Engineer: The target is the chaperone NapD from Halieaceae: MRLTRRALLRGDTAGGGVHISSLVVHCRPELIATIIPAIEALPDASVPEHSEAGKLVVLLETANEGAVMERISALEALSGVISVALVYHQIDDETETELETGSHE

The starting design is an 83-residue minibinder: SRVRELIKELLDLFDKLGIDSDELAARAAIAMRIADDEREKIERILEEAVDVAKNSSKEEAEEKFEEFKSELKEIIEEKRKNQ

Predicted starting complex, target first:
Amino acid sequence: MRLTRRALLRGDTAGGGVHISSLVVHCRPELIATIIPAIEALPDASVPEHSEAGKLVVLLETANEGAVMERISALEALSGVISVALVYHQIDDETETELETGSHE
Amino acid sequence: SRVRELIKELLDLFDKLGIDSDELAARAAIAMRIADDEREKIERILEEAVDVAKNSSKEEAEEKFEEFKSELKEIIEEKRKNQ
Repeated sequence: MRLTRRALLRGDTAGGGVHISSLVVHCRPELIATIIPAIEALPDASVPEHSEAGKLVVLLETANEGAVMERISALEALSGVISVALVYHQIDDETETELETGSHE
Repeated sequence: SRVRELIKELLDLFDKLGIDSDELAARAAIAMRIADDEREKIERILEEAVDVAKNSSKEEAEEKFEEFKSELKEIIEEKRKNQ
């Protein structure tokens, strides 16, 4: 009787999947040196490479899809950012059994 | 480093040649992040992509780019399965 429903429903291993997304941010080229550090200050964001024309590849490693949308909004709000495009989004929902079963909603 | 130079060159291709290479560059960045042990394969794909963009018609380059994107996707997915 030590079996707890909560522990079993959460699963045992917890694996901890993350959503990996890549974006292309286009910014004013003269602001690259300012914008890259601002992007890297965001949670779970990095800029592995960019062009001198102001195209930045941004990787997001977030806990969920909602966080991706929040980061995109934050990037769009940065001064000097012209556009943000989600180019590749690896979603785990086809294999994800997120605990959000709604058992108490 | 060589892959980083290639990604940078891909990001410039739209402005220089009108070829949309942003998705290929973005997939390469993900592949390097999660499948670094496949670096040589990723590098060869990117080298060929840059070469095709410079030496082929725009239409031919775009068709080849779809193949290269698919190859990178397979690398990414195979690594994810082994997690």

Where does it sit?

Analyst: Binder helix 2 lies across the target's strands, helix 1 meets the loop around target Glu49, and helix 4 reaches target Gln90. All structures and outcomes here are computed, with no measurements behind them. Residues are the binder's unless marked as the target's.

Engineer: What is the expected outcome of Ala26Leu/Ile30His?

Analyst: Probably much weaker binding. Leu26 spreads from target Val87 onto neighboring strands, while His30 trades some packing for a hydrogen bond to target Ser22. Leucine may crowd the sheet, but neither mutation is isolated.

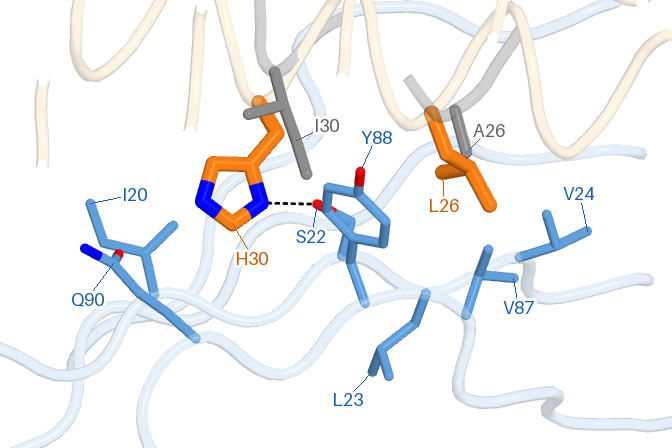
Ala26Leu/Ile30His near target Ser22, Val87 and Tyr88, with old side chains gray, new ones orange and target residues blue. Here and below, any dashes link polar atoms that lie close in one sampled model; only those that persist from model to model count as bonds in the text.

Engineer: Is Ile7Lys/Asp22Lys bad news for binding?

Analyst: Yes, very bad in the prediction, with no reliable placement. Ile7 rested against target Glu49, and Asp22 paired with target Lys55, which a lysine would probably repel.

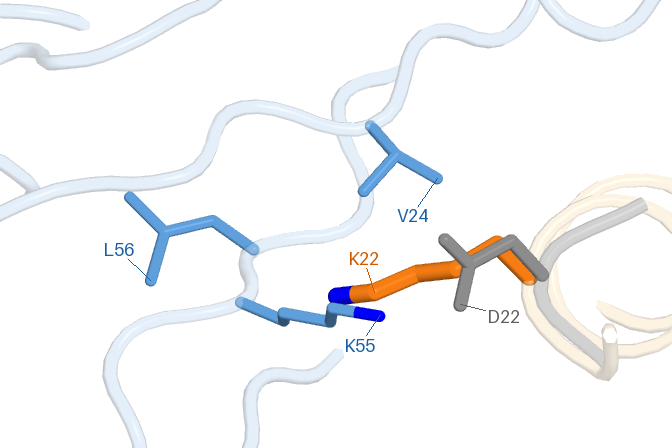
Asp22Lys, overlaid on the earlier pose, near target Val24 and Lys55.

Engineer: Good or bad: Lys8Tyr/Ala26Val/Ala29Glu?

Analyst: Predicted to be very bad, and the docking becomes uncertain. Tyrosine cannot keep Lys8's salt bridge to target Glu49, and larger residues may fit poorly where alanines met target Val87 and Leu59.

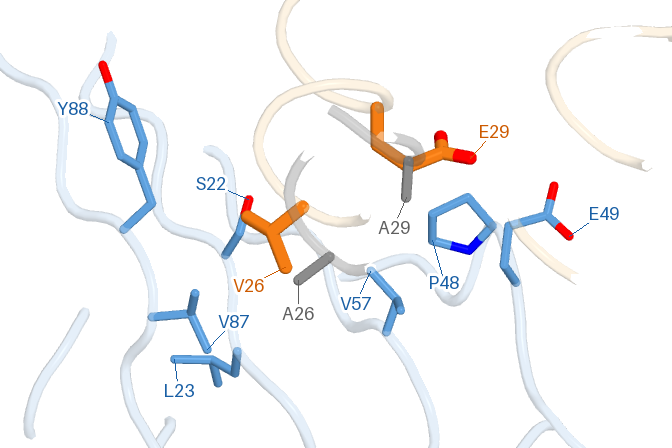
Ala26Val/Ala29Glu near target Pro48, Val57 and Val87.

Engineer: Is Arg4Glu/Glu40Asp worth pursuing?

Analyst: Not for binding, which is modelled as about unchanged. Position 4 swaps its salt bridge with target Glu49 for a like-charge contact, suggesting that bridge is dispensable. Position 40 makes no lasting contact either way.

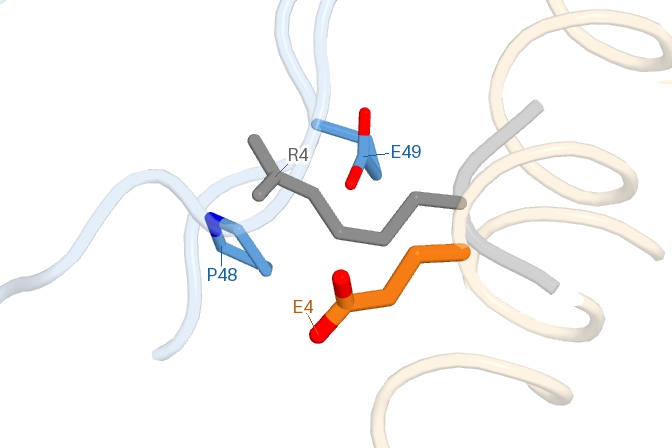
Arg4Glu beside target Pro48 and Glu49.

Engineer: How would you classify Arg27Leu/Lys73Leu?

Analyst: Predicted binding increases, and this variant replaces the start as the baseline. Leu27 keeps target Tyr88 and adds target Val87, while Leu73 settles against that tyrosine, which Lys73 only grazed. This hydrophobic patch plausibly prefers leucines to charged neighbors.

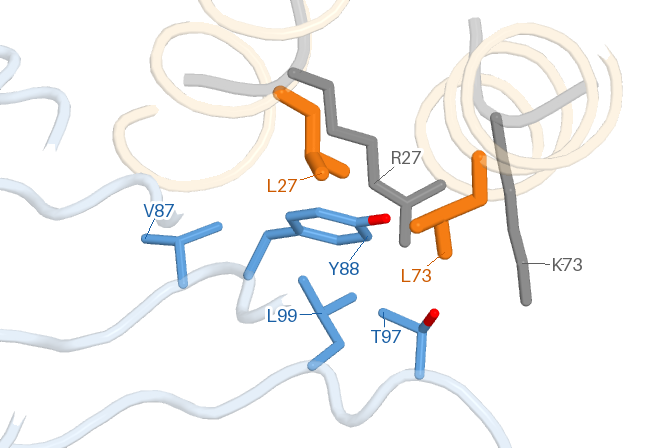
Arg27Leu/Lys73Leu near target Val87 and Tyr88.

Engineer: What should I expect from Asp12Lys/Asp22Glu?

Analyst: Probably unchanged binding, so the baseline stays. Position 12 loses its hydrogen bond to target Ser51. Packing on target Lys55 diminishes, but Glu22 preserves the salt bridge, which may matter more.

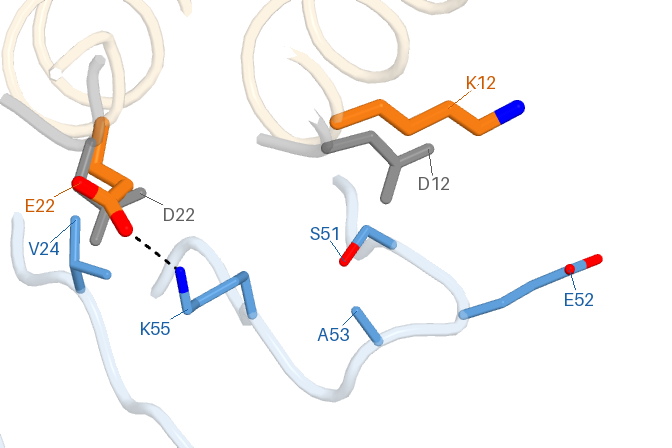
Asp12Lys/Asp22Glu near target Val24, Ser51 and Lys55.

Engineer: Is Leu11Thr/Ala29Met/Glu77His bad news?

Analyst: Yes, predicted binding falls sharply, and no dependable pose emerges. Threonine may be too small and polar to replace Leu11 against target His50, Lys55 and Val57. Ala29's light contacts and Glu77's hydrogen bond to target Tyr88 are also at stake.

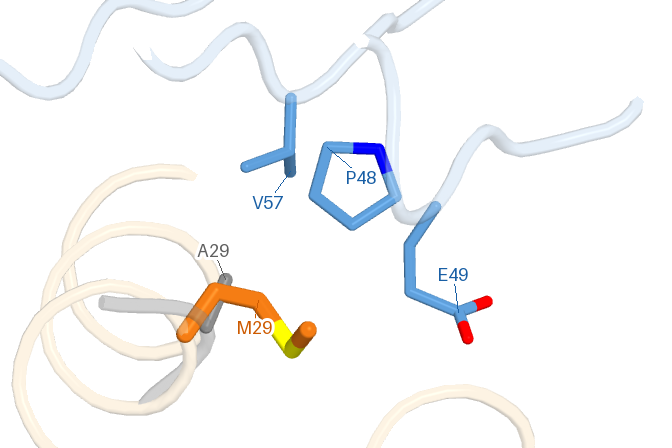
Ala29Met near target Pro48, Glu49 and Val57.

Engineer: Good or bad: Ala25Phe/Arg33Asn?

Analyst: Very bad, as computed. Asn33 still meets target Leu59 but lacks arginine's salt bridge to target Glu61. Phe25, like alanine, only brushes target Val57, while Leu11 loses both that valine and target His50.

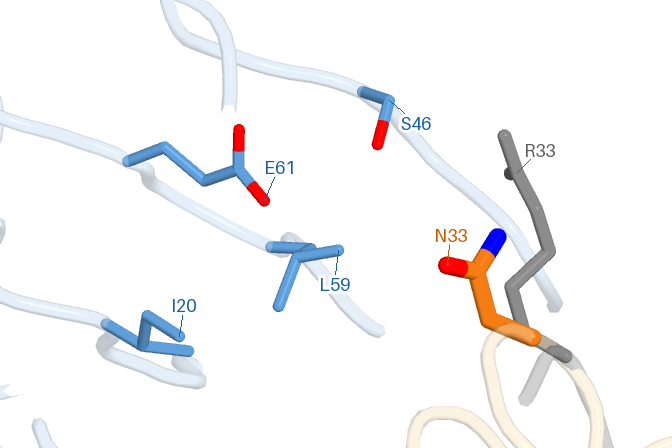
Arg33Asn near target Leu59 and Glu61.

Engineer: Is Ala26Asn/Arg80Ala worth pursuing?

Analyst: No, it is predicted to bind far worse. Asn26 adds packing on target Ser22 and Val57, but Leu27 loses target Val87. Ala80 gives up a hydrogen bond to the backbone of target Ile91 and scarcely reaches target Gln90.

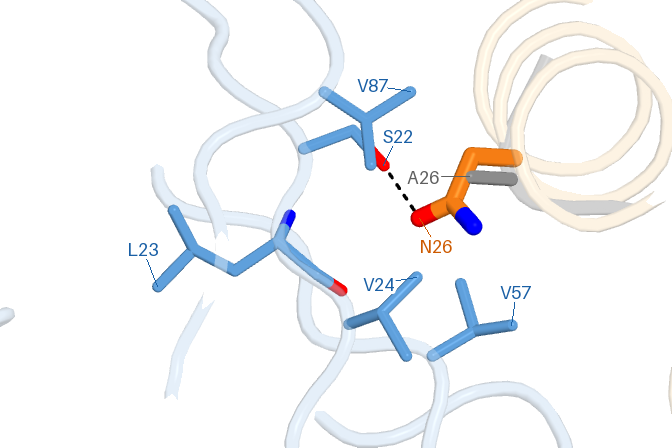
Ala26Asn near target Ser22, Val57 and Val87.

Engineer: Classify the effect of Ala26Val/Leu73Lys.

Analyst: A large predicted decrease. Val26 presses on target Ser22 without alanine's backbone hydrogen bond, and both position 73 and Ile76 let go of target Tyr88. Leu27 also loses target Val87, so a less covered hydrophobic patch may be responsible.

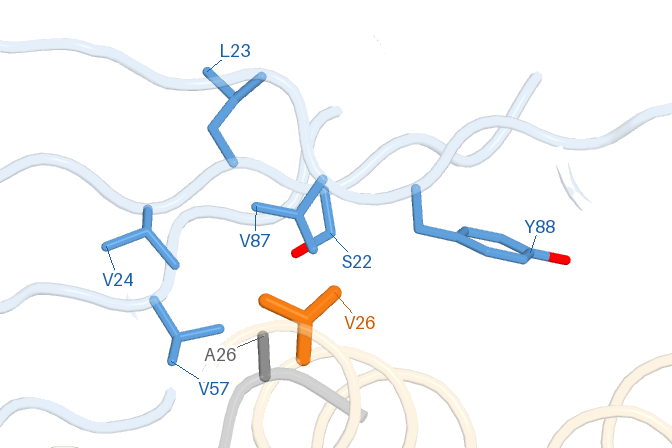
Ala26Val near target Ser22, Val87 and Tyr88.

Engineer: What is the expected outcome of Lys8Tyr/Ala26Thr?

Analyst: Probably greatly diminished binding. Tyr8 leans on target His50 but forfeits lysine's hydrogen bond there and its salt bridge to target Glu49. Thr26 gains target Val57 but loses the backbone hydrogen bond to target Ser22. The added packing apparently cannot compensate.

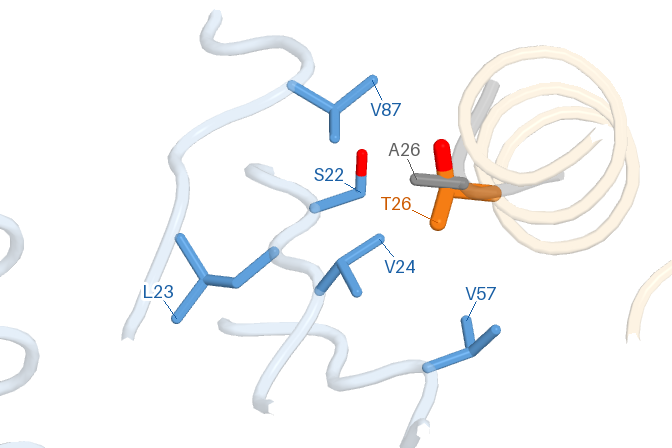
Ala26Thr near target Ser22, Val57 and Val87.

Engineer: Is Asp12Asn/Lys81Arg bad news?

Analyst: No, predicted binding improves, and this becomes the baseline. The contacts don't explain it: Asn12 only skims target Ser51, to which Asp12 hydrogen-bonded, and position 81 has no stable contact before or after.

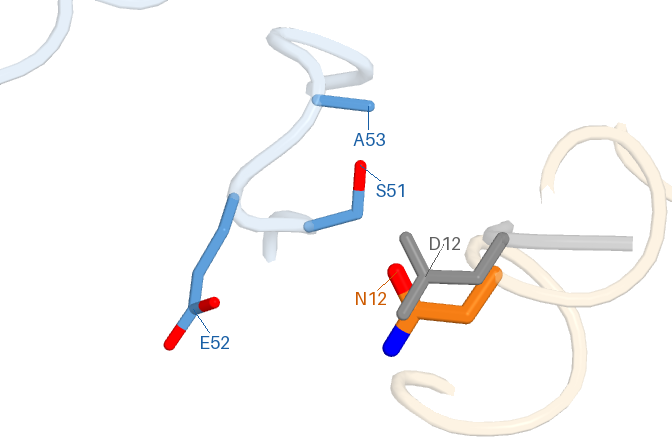
Asp12Asn near target Ser51, Glu52 and Ala53.

Engineer: Good or bad: Lys8Glu/Ala25Trp/Ile30Val?

Analyst: Very bad in the model. Glu8 loses the pairing with target Glu49, and Val30 keeps only target Ile20 among isoleucine's partners. Trp25 reaches target His50 and Val57 as the binder shifts and Leu11 loses them, suggesting that tryptophan displaces helix 1.

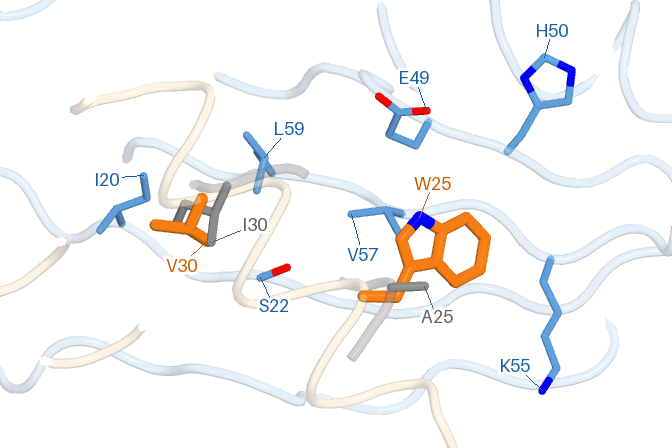
Ala25Trp/Ile30Val near target Ile20, His50 and Val57.

Engineer: Is Ala29Tyr/Arg33Tyr worth pursuing?

Analyst: No, expected binding is far worse. Tyr29 engages target Pro48 and Leu59 more fully than alanine, but Tyr33 reduces the salt bridge with target Glu61 to a hydrogen bond. Lys8's bridge and some Ile30 packing also disappear, perhaps because the rings disturb the fit.

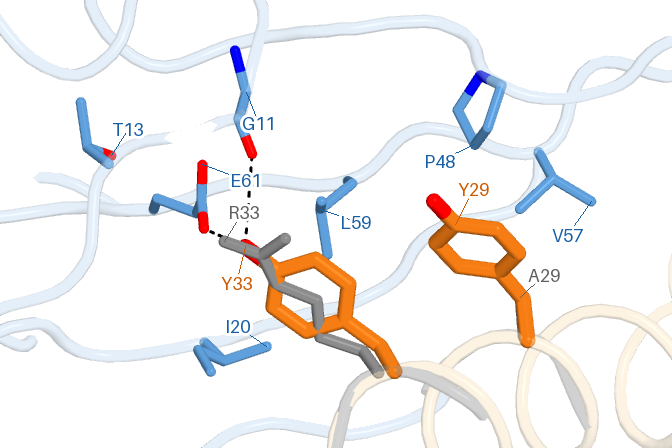
Ala29Tyr/Arg33Tyr near target Pro48, Leu59 and Glu61, with the old binder overlaid on the new pose.

Engineer: Classify the effect of Asp15Met/Ala26Val.

Analyst: Computed binding is greatly decreased. Met15 gains packing on target Ala53 and Lys55, but Val26 again lacks the backbone hydrogen bond to target Ser22. The binder shifts, and Lys8, Leu27 and Ile30 shed contacts, consistent with crowding at 26.

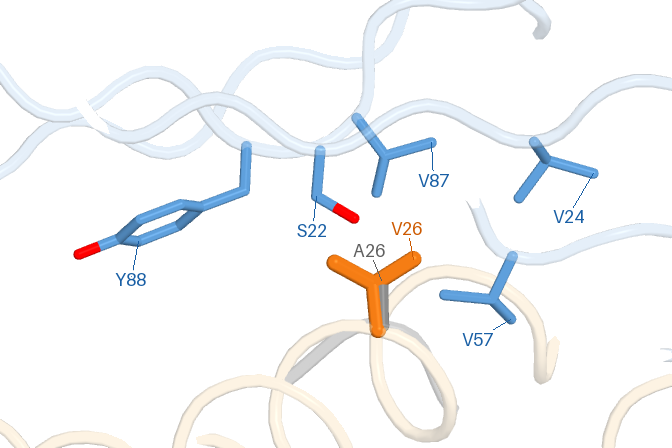
Ala26Val near target Ser22, Val57 and Val87, with the old binder overlaid on the new pose.

Engineer: What should I expect from Lys8Pro/Leu11Phe/Arg80Glu?

Analyst: Probably diminished binding. Pro8 loses lysine's polar contacts and may distort helix 1, although Phe11 still nestles against the target loop. The pose moves, with hydrogen bonds lost from position 80 to target Ile91 and from Glu77 to target Tyr88.

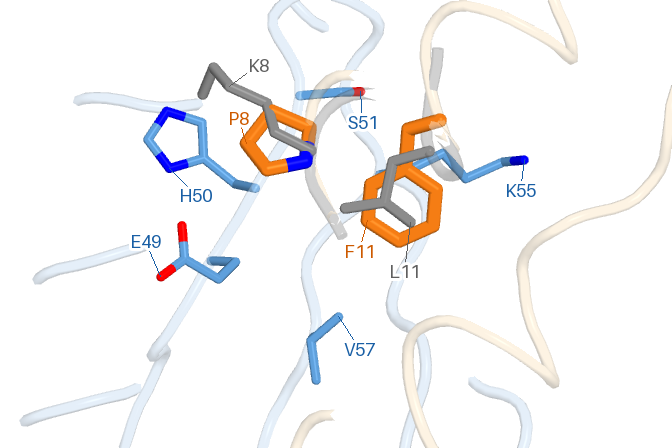
Lys8Pro/Leu11Phe near target Glu49, His50 and Val57.

Engineer: Is Arg4Met/Ile30His/Ile34Val bad news?

Analyst: No, it is predicted to bind better and becomes the baseline. His30 keeps isoleucine's packing partners and adds hydrogen bonds to target Ser22 and Gln90, though Ala26 loses its own to that serine. Met4 rests on target Glu49 in place of a salt bridge, and Val34 retains target Ile20. Histidine may drive the gain but is not isolated. Its presence here suggests that Leu26 was the problem in Ala26Leu/Ile30His.

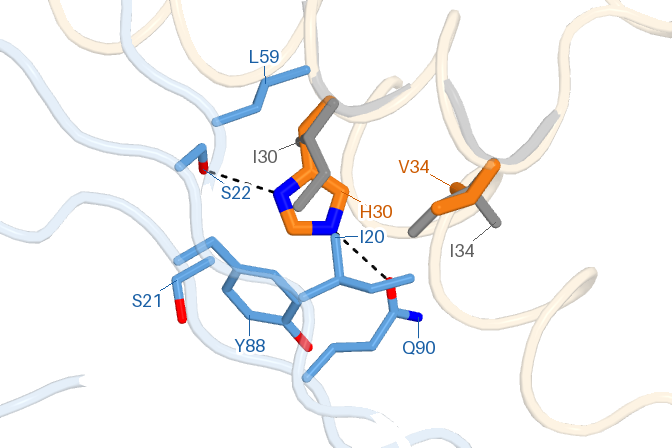
Ile30His/Ile34Val near target Ile20, Ser22 and Gln90, with the old binder overlaid on the new pose.

Engineer: Which design is best overall?

Analyst: That variant, which accumulates Arg27Leu/Lys73Leu, Asp12Asn/Lys81Arg and Arg4Met/Ile30His/Ile34Val. It is predicted to bind far better than the start, with a confidently modelled interface. Its sequence is: SRVMELIKELLNLFDKLGIDSDELAALAAHAMRVADDEREKIERILEEAVDVAKNSSKEEAEEKFEEFKSELLEIIEEKRRNQ

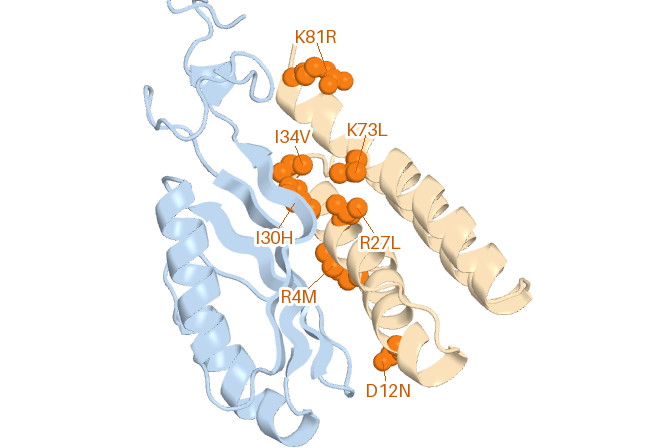
The final complex, with the target pale blue, the binder pale orange and side chains changed from the start as orange spheres.

Engineer: What does this target want from a binder?

Analyst: The predictions favor hydrophobic cover for target Val87 and Tyr88, from Leu27 and Leu73, and for target His50 and Val57, from Leu11. At 30, they favor a side chain spanning target Ile20 to Tyr88, with histidine also offering hydrogen bonds. Around that core, they favor complementary charges: Lys8 for target Glu49, an acid at 22 for target Lys55, and Arg33 for target Glu61. Arg80 seems worth keeping beside target Gln90, while position 4 is tolerant.

They disfavor breaking the salt bridges at 8, 22 and 33 or enlarging Ala25, Ala26 and Ala29. The mutations come in groups, so individual preferences are inferred, but every variant that enlarges one of those alanines is predicted to bind far worse, even when the new side chain touches more of the target.